# Mutating a nanobody against a Streptomyces carrier domain

The surface this nanobody covers is mostly helical, with loop residues at its edges, and it mixes exposed nonpolar side chains with polar and acidic ones. It belongs to a carrier domain-containing protein from Streptomyces. Everything said here about structures and binding comes from computed predictions, with nothing measured.

Target: MTPPQSLDDDAGDIMATQLAQAWHMTFGTPPDESSNFYEAGGQSIDAARMASAAAQSLPQVEDLDAHLMTSLLNEERWADVVRSGREFIAQSPRDPDLGTAG

Starting nanobody: QVQLQESGGGLVQPGGSLRLSCAASGRISNIIASSWFRQAPGKEREFVAVAVERRGKTFYADSVQGRFTVSRDDAKNTVYLQMNSLKPEDTAVYYCAIDGRDERGRYRVYWGQGTQVTVSS

A model of the two together, with the target as the first chain:
């Protein structure tokens, strides 16, 4: 039995899909769970571009581009980048920042 | 509630140097990376430099490679950007950003307010 997906789970799925597409466009092959950004030939400009591309699909998640960039540069495996991104989305602006608090 | 404040910007001649500082008003736990971005009028904010804490590595945009150096002084809770051989195209508002975890272990990206750097004769 699969529990209902939350809005954070949907956003995480979108992020993972968009970042994988950016990876594929950048390196010419889709990532697998063990893919390493540096072994694929990634540079800091690639990380910034890929992160920006993926984050554009989720403008409601503040600072997602900055976090995805640092995750691509910091984590050793694609799976860890995705997990970090999902955790960021789940913890990032929950209540007031998109409402009237601005 | 932690805020970052940049300082050290200003007007400088081409070929000159500036050192930007970015001080945090409180503690940021488990810092992952300290970054600098810049935004020129009418352009999108662009990546400049990043210090990745765990790997002990720094990375730079091609346009600043060899001229800029990012560093962090943990004792002062401060991030620096040393900018040498400045060019007019370096003119922008420079922002620091720190990706880390708050006291509850939640990811947070903290941004400074920006400091103007103008490179002109």
């Amino acid at each position: 039995m699969t529990p209902p997906q939350s809005l954070d789970d949907d956003a995480g799925d979108i992020m993972a899909t968009q970042l994988a597409q950016a990876w594929h466009m950048t390196f010419g092959t889709p990532p697998d769970e063990s893919s390493n950004f540096y072994e694929a030939g990634g540079q800091s400009i690639d990380a910034a571009r890929m992160a920006s591309a993926a984050a554009q699909s989720l403008p409601q998640v503040e600072d997602l581009d900055a976090h995805l960039m640092t995750s691509l540069l910091n984590e050793e495996r694609w799976a860890d980048v995705v997990r970090s991104g999902r955790e960021f989305i789940a913890q990032s602006p929950r209540d007031p920042d998109l409402g009237t608090a601005g | 509630q932690v805020q970052l404040q940049e300082s050290g910007g200003g007007l400088v001649q081409p070929g000159g140097s500036l050192r930007l500082s970015c001080a945090a008003s409180g503690r940021i736990s488990n810092i992952i990376a300290s970054s600098w971005f810049r935004q020129a009028p009418g352009k999108e904010r662009e990546f400049v430099a990043v210090a990745v804490e765990r790997r002990g590595k720094t990375f730079y945009a091609d346009s600043v490679q060899g001229r800029f150096t990012v560093s962090r002084d943990d004792a002062k809770n401060t991030v620096y950007l040393q900018m040498n051989s400045l060019k007019p195209e370096d003119t922008a508002v420079y922002y620091c950003a720190i990706d880390g975890r708050d006291e509850r272990g939640r990811y947070r990206v903290y941004w400074g307010q920006g400091t103007q750097v103008t490179v002109s004769s």

Numbering runs sequentially along each chain and does not follow an antibody scheme. In the starting model, the nanobody's CDR3 lies over the target's A66, H67, E87, F88 and Q91, while CDR2 meets Y38, S44 and L73. CDR1 touches the target's T70 and N74, and framework residues F37 and F47 cover its M69. All mutations are in the nanobody, and each round is compared with the running best.

## Round 1: Y107T

Y107T is expected to reduce affinity. In CDR3, Y107 rests against the target's H67, E87 and F88 and hydrogen-bonds to S84. Threonine keeps only the backbone hydrogen bond to the target's Q91, probably because it is too short to fill the site. The starting design remains the running best.

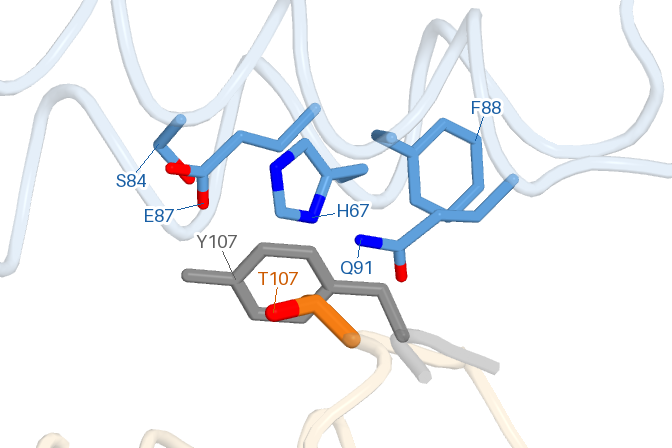
Y107T beside target H67, S84, E87, F88 and Q91, with the old side chain in gray, the new one in orange and target residues in blue. Each close-up shows one of several predicted models, with close polar atoms joined by dashes; the discussion ignores those that don't recur across predictions.

## Round 2: D99N

With D99N, predicted binding is about unchanged. D99, in CDR3, hydrogen-bonds to the target's H67 and T70. Neutral asparagine leaves H67, keeps the T70 bond and finds the backbone of A66. Elsewhere, nanobody R45 gains a salt bridge with target D65, which may offset the loss. The mutation is not kept.

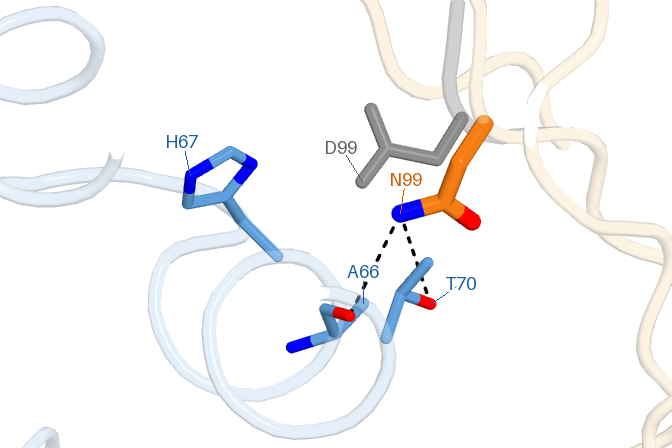
D99N with target A66, H67 and T70.

## Round 3: D99F+Y107L

The calculation strongly disfavors D99F+Y107L. It finds no reliable binding arrangement, so there are no new contacts to inspect. Both CDR3 residues originally touch the target's H67, and both replacements remove hydrogen-bonding groups. This round cannot separate their effects, and the pair is dropped.

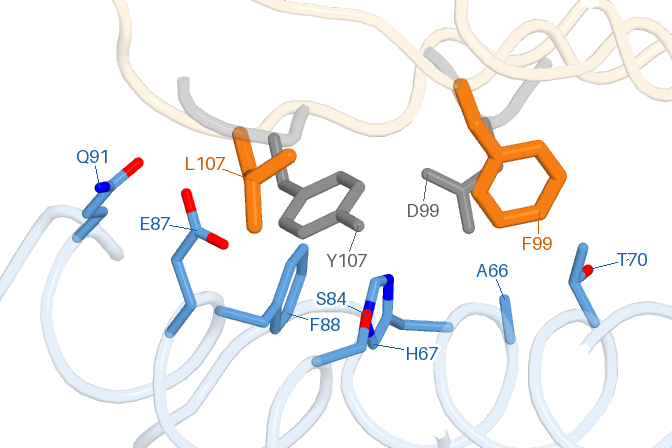
D99F+Y107L with target A66, H67, T70, S84, E87, F88 and Q91.

## Round 4: K57R

K57R improves predicted binding. The CDR2 lysine has no consistent partner, whereas arginine lies against the target's Y38. Its flat guanidinium group suits an aromatic ring, which plausibly explains the gain, even though nanobody R106 loses its hydrogen bond to the backbone of target Q91. K57R enters the running best.

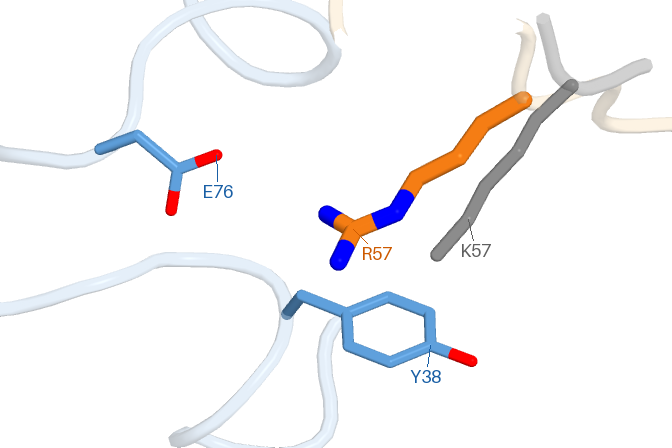
K57R with target Y38 and E76.

## Round 5: F59V+R101T

Predicted binding falls sharply with F59V+R101T. In CDR2, F59 spans the target's Y38, S44 and L73, but the smaller valine reaches only S44. In CDR3, threonine gives up the salt bridge from R101 to the target's E87 and finds no stable replacement. Nanobody R54 also loses contacts with target N74 and E76. Either mutation could be responsible, and neither is kept.

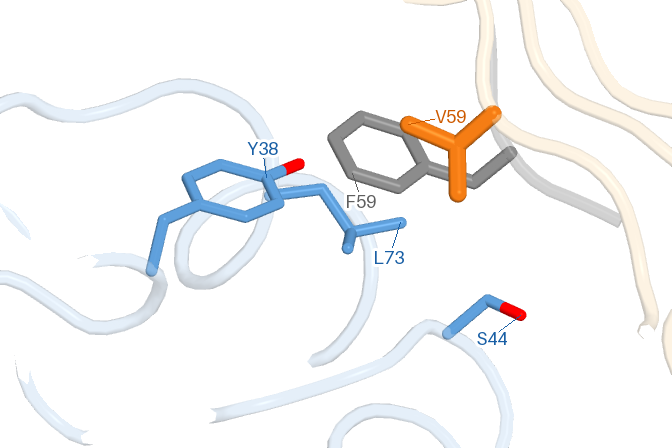
F59V with target Y38, S44 and L73.

## Round 6: Y107Q+V109A

Y107Q+V109A is expected to reduce affinity greatly, and the complex can no longer be modelled with confidence. Y107 and V109 both contact the target's F88, with V109 also covering D63 and A66. A polar glutamine and a small alanine probably leave this patch poorly covered, though their separate contributions are unknown. The running best stands.

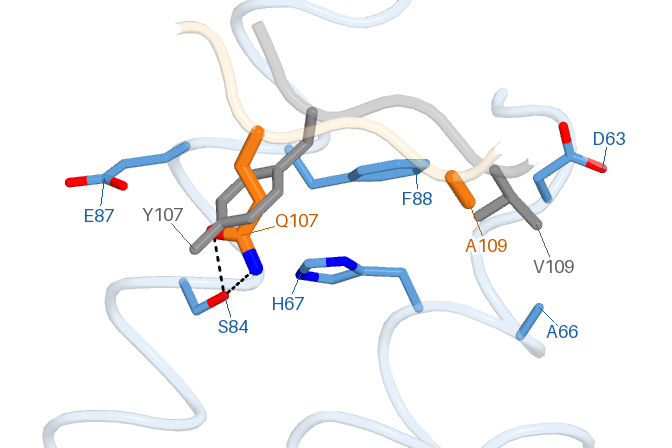
Y107Q+V109A with target D63, A66, H67, S84, E87 and F88.

## Round 7: I32V+E53D

I32V+E53D is heavily disfavored by the calculation. In the running best, I32 in CDR1 only grazes the target's H67, T70, S71 and N74, and E53 in CDR2 brushes N74. Each mutation removes one carbon: valine settles against N74, while aspartate has no lasting contact. Such modest changes do not explain so large a drop. Both are discarded.

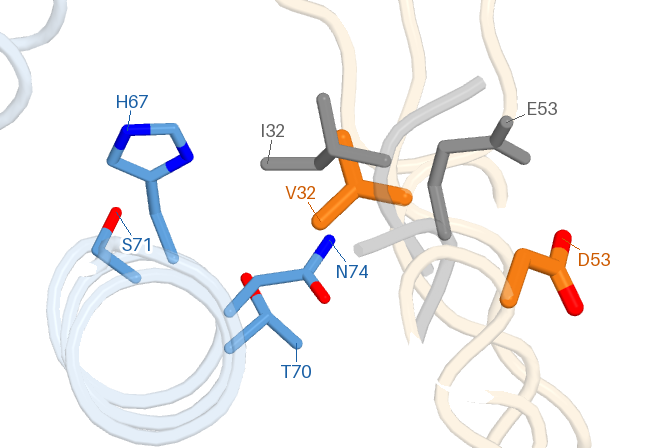
I32V+E53D with target H67, T70, S71 and N74.

## Round 8: D99N

Now tried alongside R57, D99N reduces predicted binding. Asparagine again trades the target's H67 for the A66 backbone while holding on to T70. This time no R45 salt bridge appears, and nanobody R54 loses its backbone hydrogen bond to target N74. Those differences may account for the poorer result, and D99 stays.

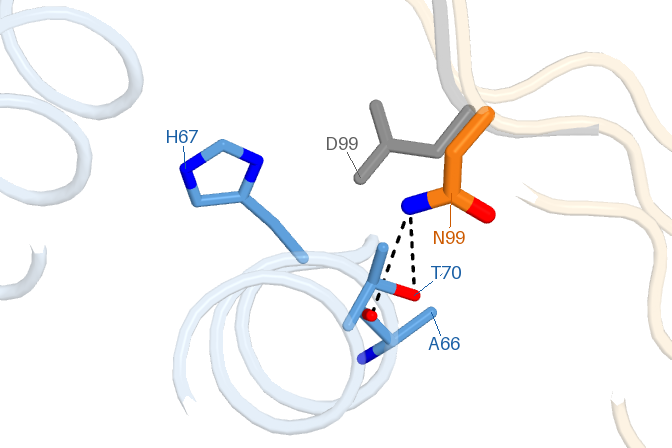
D99N with target A66, H67 and T70.

## Round 9: D99Y

D99Y brings a large loss in predicted binding, with no dependable model of the complex. The small aspartate sits against the target's H67 and T70, where an aromatic ring may simply not fit. This makes D99F a plausible cause of the drop in round 3. The aspartate is retained.

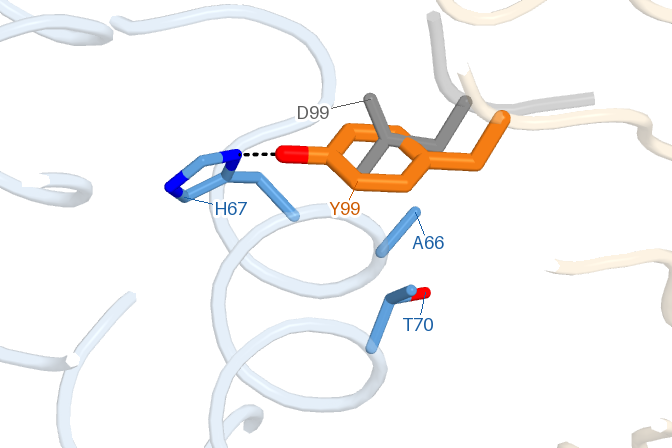
D99Y with target A66, H67 and T70.

## Round 10: Y107L

Y107L is expected to enhance affinity substantially. Leucine keeps tyrosine's contacts with the target's H67, E87 and F88, and its backbone hydrogen-bonds to Q91, a bond Y107 no longer makes in the running best. Nanobody I32 also comes to rest against target N74.

The likely lesson is about shape: leucine is long enough to cover what threonine misses, yet may sit more comfortably than a rigid ring. Its result here also points to D99F as the trouble in round 3. The running best now carries K57R+Y107L.

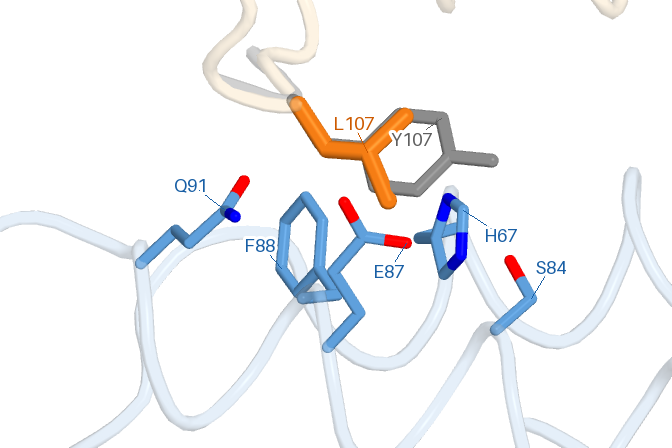
Y107L with target H67, S84, E87, F88 and Q91.

## Round 11: D99N

With R57 and L107 in place, the calculation strongly disfavors D99N. Asparagine contacts the target's T70 but loses H67, now without a bond to A66. CDR2 loosens too: V52 leaves the target's L73, and E53 and R54 lose their backbone hydrogen bonds to N74.

The same mutation has gone from neutral to mildly or moderately costly to very costly in the predictions, so its effect appears to depend on the rest of the nanobody. D99 stays.

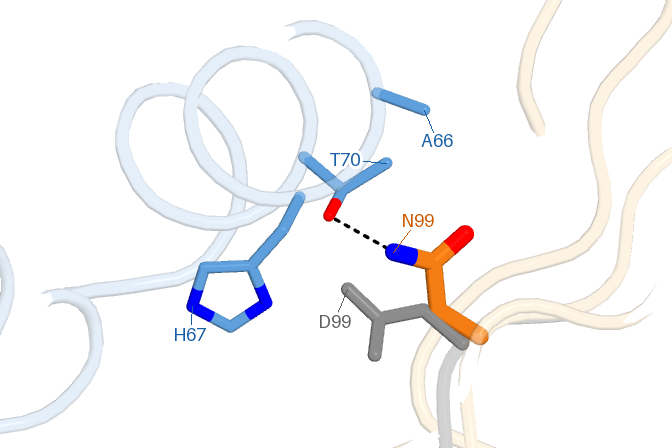
D99N with target A66, H67 and T70.

## Round 12: R54V

R54V leaves predicted binding essentially unchanged. This CDR2 arginine forms a salt bridge with the target's E75 and a side-chain hydrogen bond to the N74 backbone. Valine loses both, but preserves its own backbone bond to N74 and still touches N74 and E76. The charge therefore seems dispensable here, perhaps because exposed salt bridges compete with water. The mutation is not adopted.

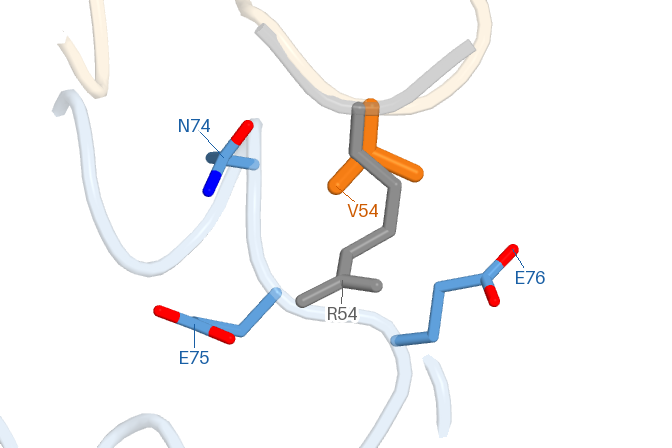
R54V with target N74, E75 and E76.

## Round 13: R108D

Predicted binding is reduced by R108D. In CDR3, R108 only skims the target's F88, Q91 and P93, but the aspartate puts a negative charge near the target's D63. Repulsion is the likely cost, and a regained hydrogen bond from nanobody R106 to the Q91 backbone does not make up for it. R108 is kept.

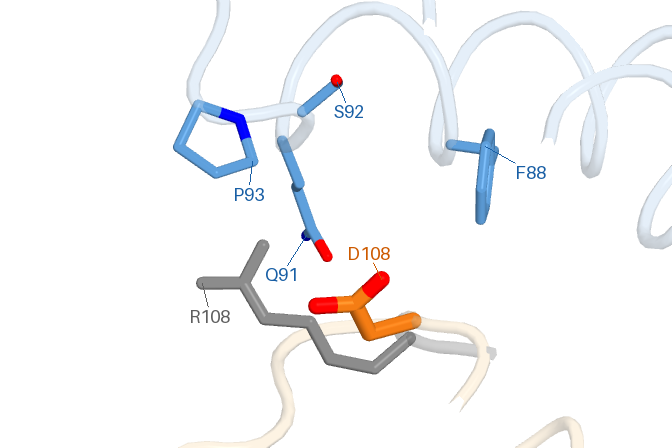
R108D with target F88, Q91, S92 and P93.

## Round 14: R101D

R101D is expected to weaken affinity severely. The CDR3 salt bridge to the target's E87 disappears, and aspartate, which shares that residue's charge, finds no partner. Together with round 5, this suggests that the bridge matters much more than the one at position 54, although reversing a charge is harsher than removing it. The running best keeps R101.

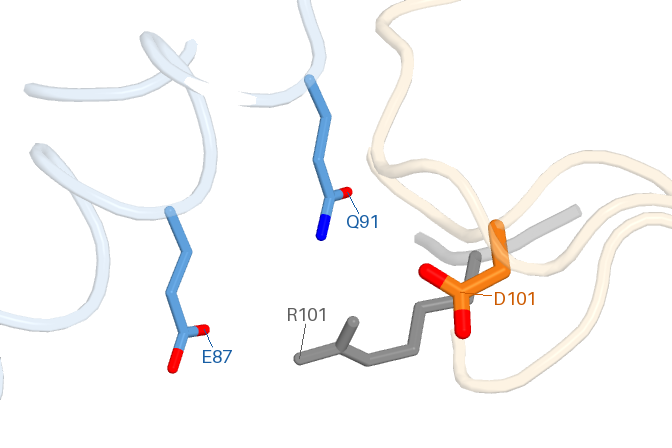
R101D with target E87 and Q91.

## Round 15: A33G+F59Y

The calculation favors A33G+F59Y. In CDR1, A33 sits against the target's T70, which glycine only brushes. In CDR2, tyrosine keeps the phenylalanine's contact with target L73 but loses Y38. Nanobody I32 also leaves N74, and D99 loses its hydrogen bond to T70.

These losses do not explain the improvement, and neither mutation is tested alone, so the credit cannot be divided. Both join the running best.

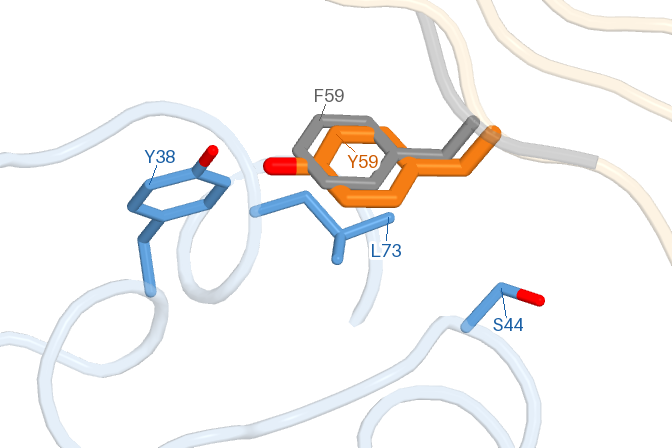
F59Y with target Y38, S44 and L73.

## Round 16: E53S+L107N

E53S+L107N lowers predicted binding. Serine preserves the CDR2 backbone hydrogen bond to the target's N74. Asparagine at 107 still touches F88 and hydrogen-bonds to Q91 and the E87 backbone, but gives up leucine's close fit against H67 and E87. Nanobody V109 also shifts from H67 to A66. Polar bonds may be a poor exchange for nonpolar coverage here, though E53S could contribute. The pair is not kept.

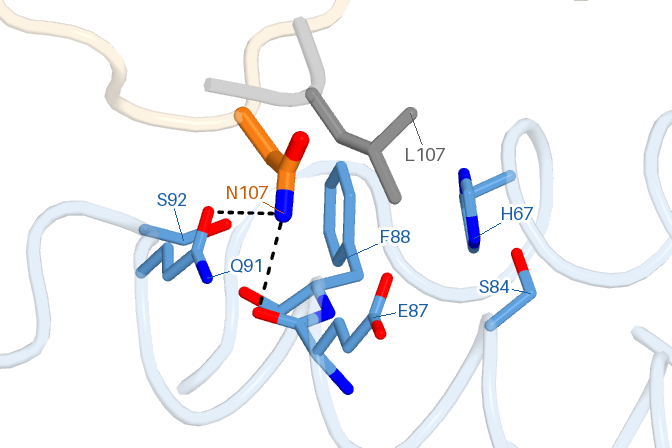
L107N with target H67, S84, E87, F88, Q91 and S92.

## The final design

The best design overall is A33G+K57R+F59Y+Y107L. Its predicted binding is far better than that of the start, and its interface is modelled with confidence.

Final nanobody: QVQLQESGGGLVQPGGSLRLSCAASGRISNIIGSSWFRQAPGKEREFVAVAVERRGRTYYADSVQGRFTVSRDDAKNTVYLQMNSLKPEDTAVYYCAIDGRDERGRLRVYWGQGTQVTVSS

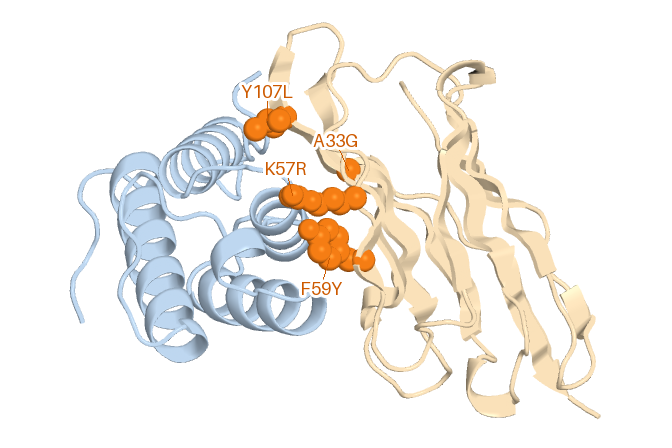
The whole final complex, with the target in pale blue, the nanobody in pale orange and the side chains that differ from the start as orange spheres.

## What this target wants from a binder

The predictions favor a CDR3 that combines nonpolar coverage with well-placed charges. Leucine is the best residue tried at 107, against the target's H67, E87 and F88, with V109 alongside. Aspartate is preferred at 99, facing the target's H67, and arginine at 101, paired with its E87.

In CDR2, they favor arginine at 57 against the target's Y38. An aromatic residue at 59 maintains contact with its L73, though tyrosine's advantage is seen only together with G33. Positions 53 and 54 hold the target's N74 through their backbones, and 54 tolerates valine. Framework residues F37 and F47 cover the target's M69, and W111 meets its D63, but none of these is varied.

The calculations argue against aromatic rings or asparagine at 99, short or polar side chains at 107, and negative charge at 101 or 108, near the target's E87 and D63. They also disfavor shortening 32 and 53 together, for reasons the contacts leave unclear.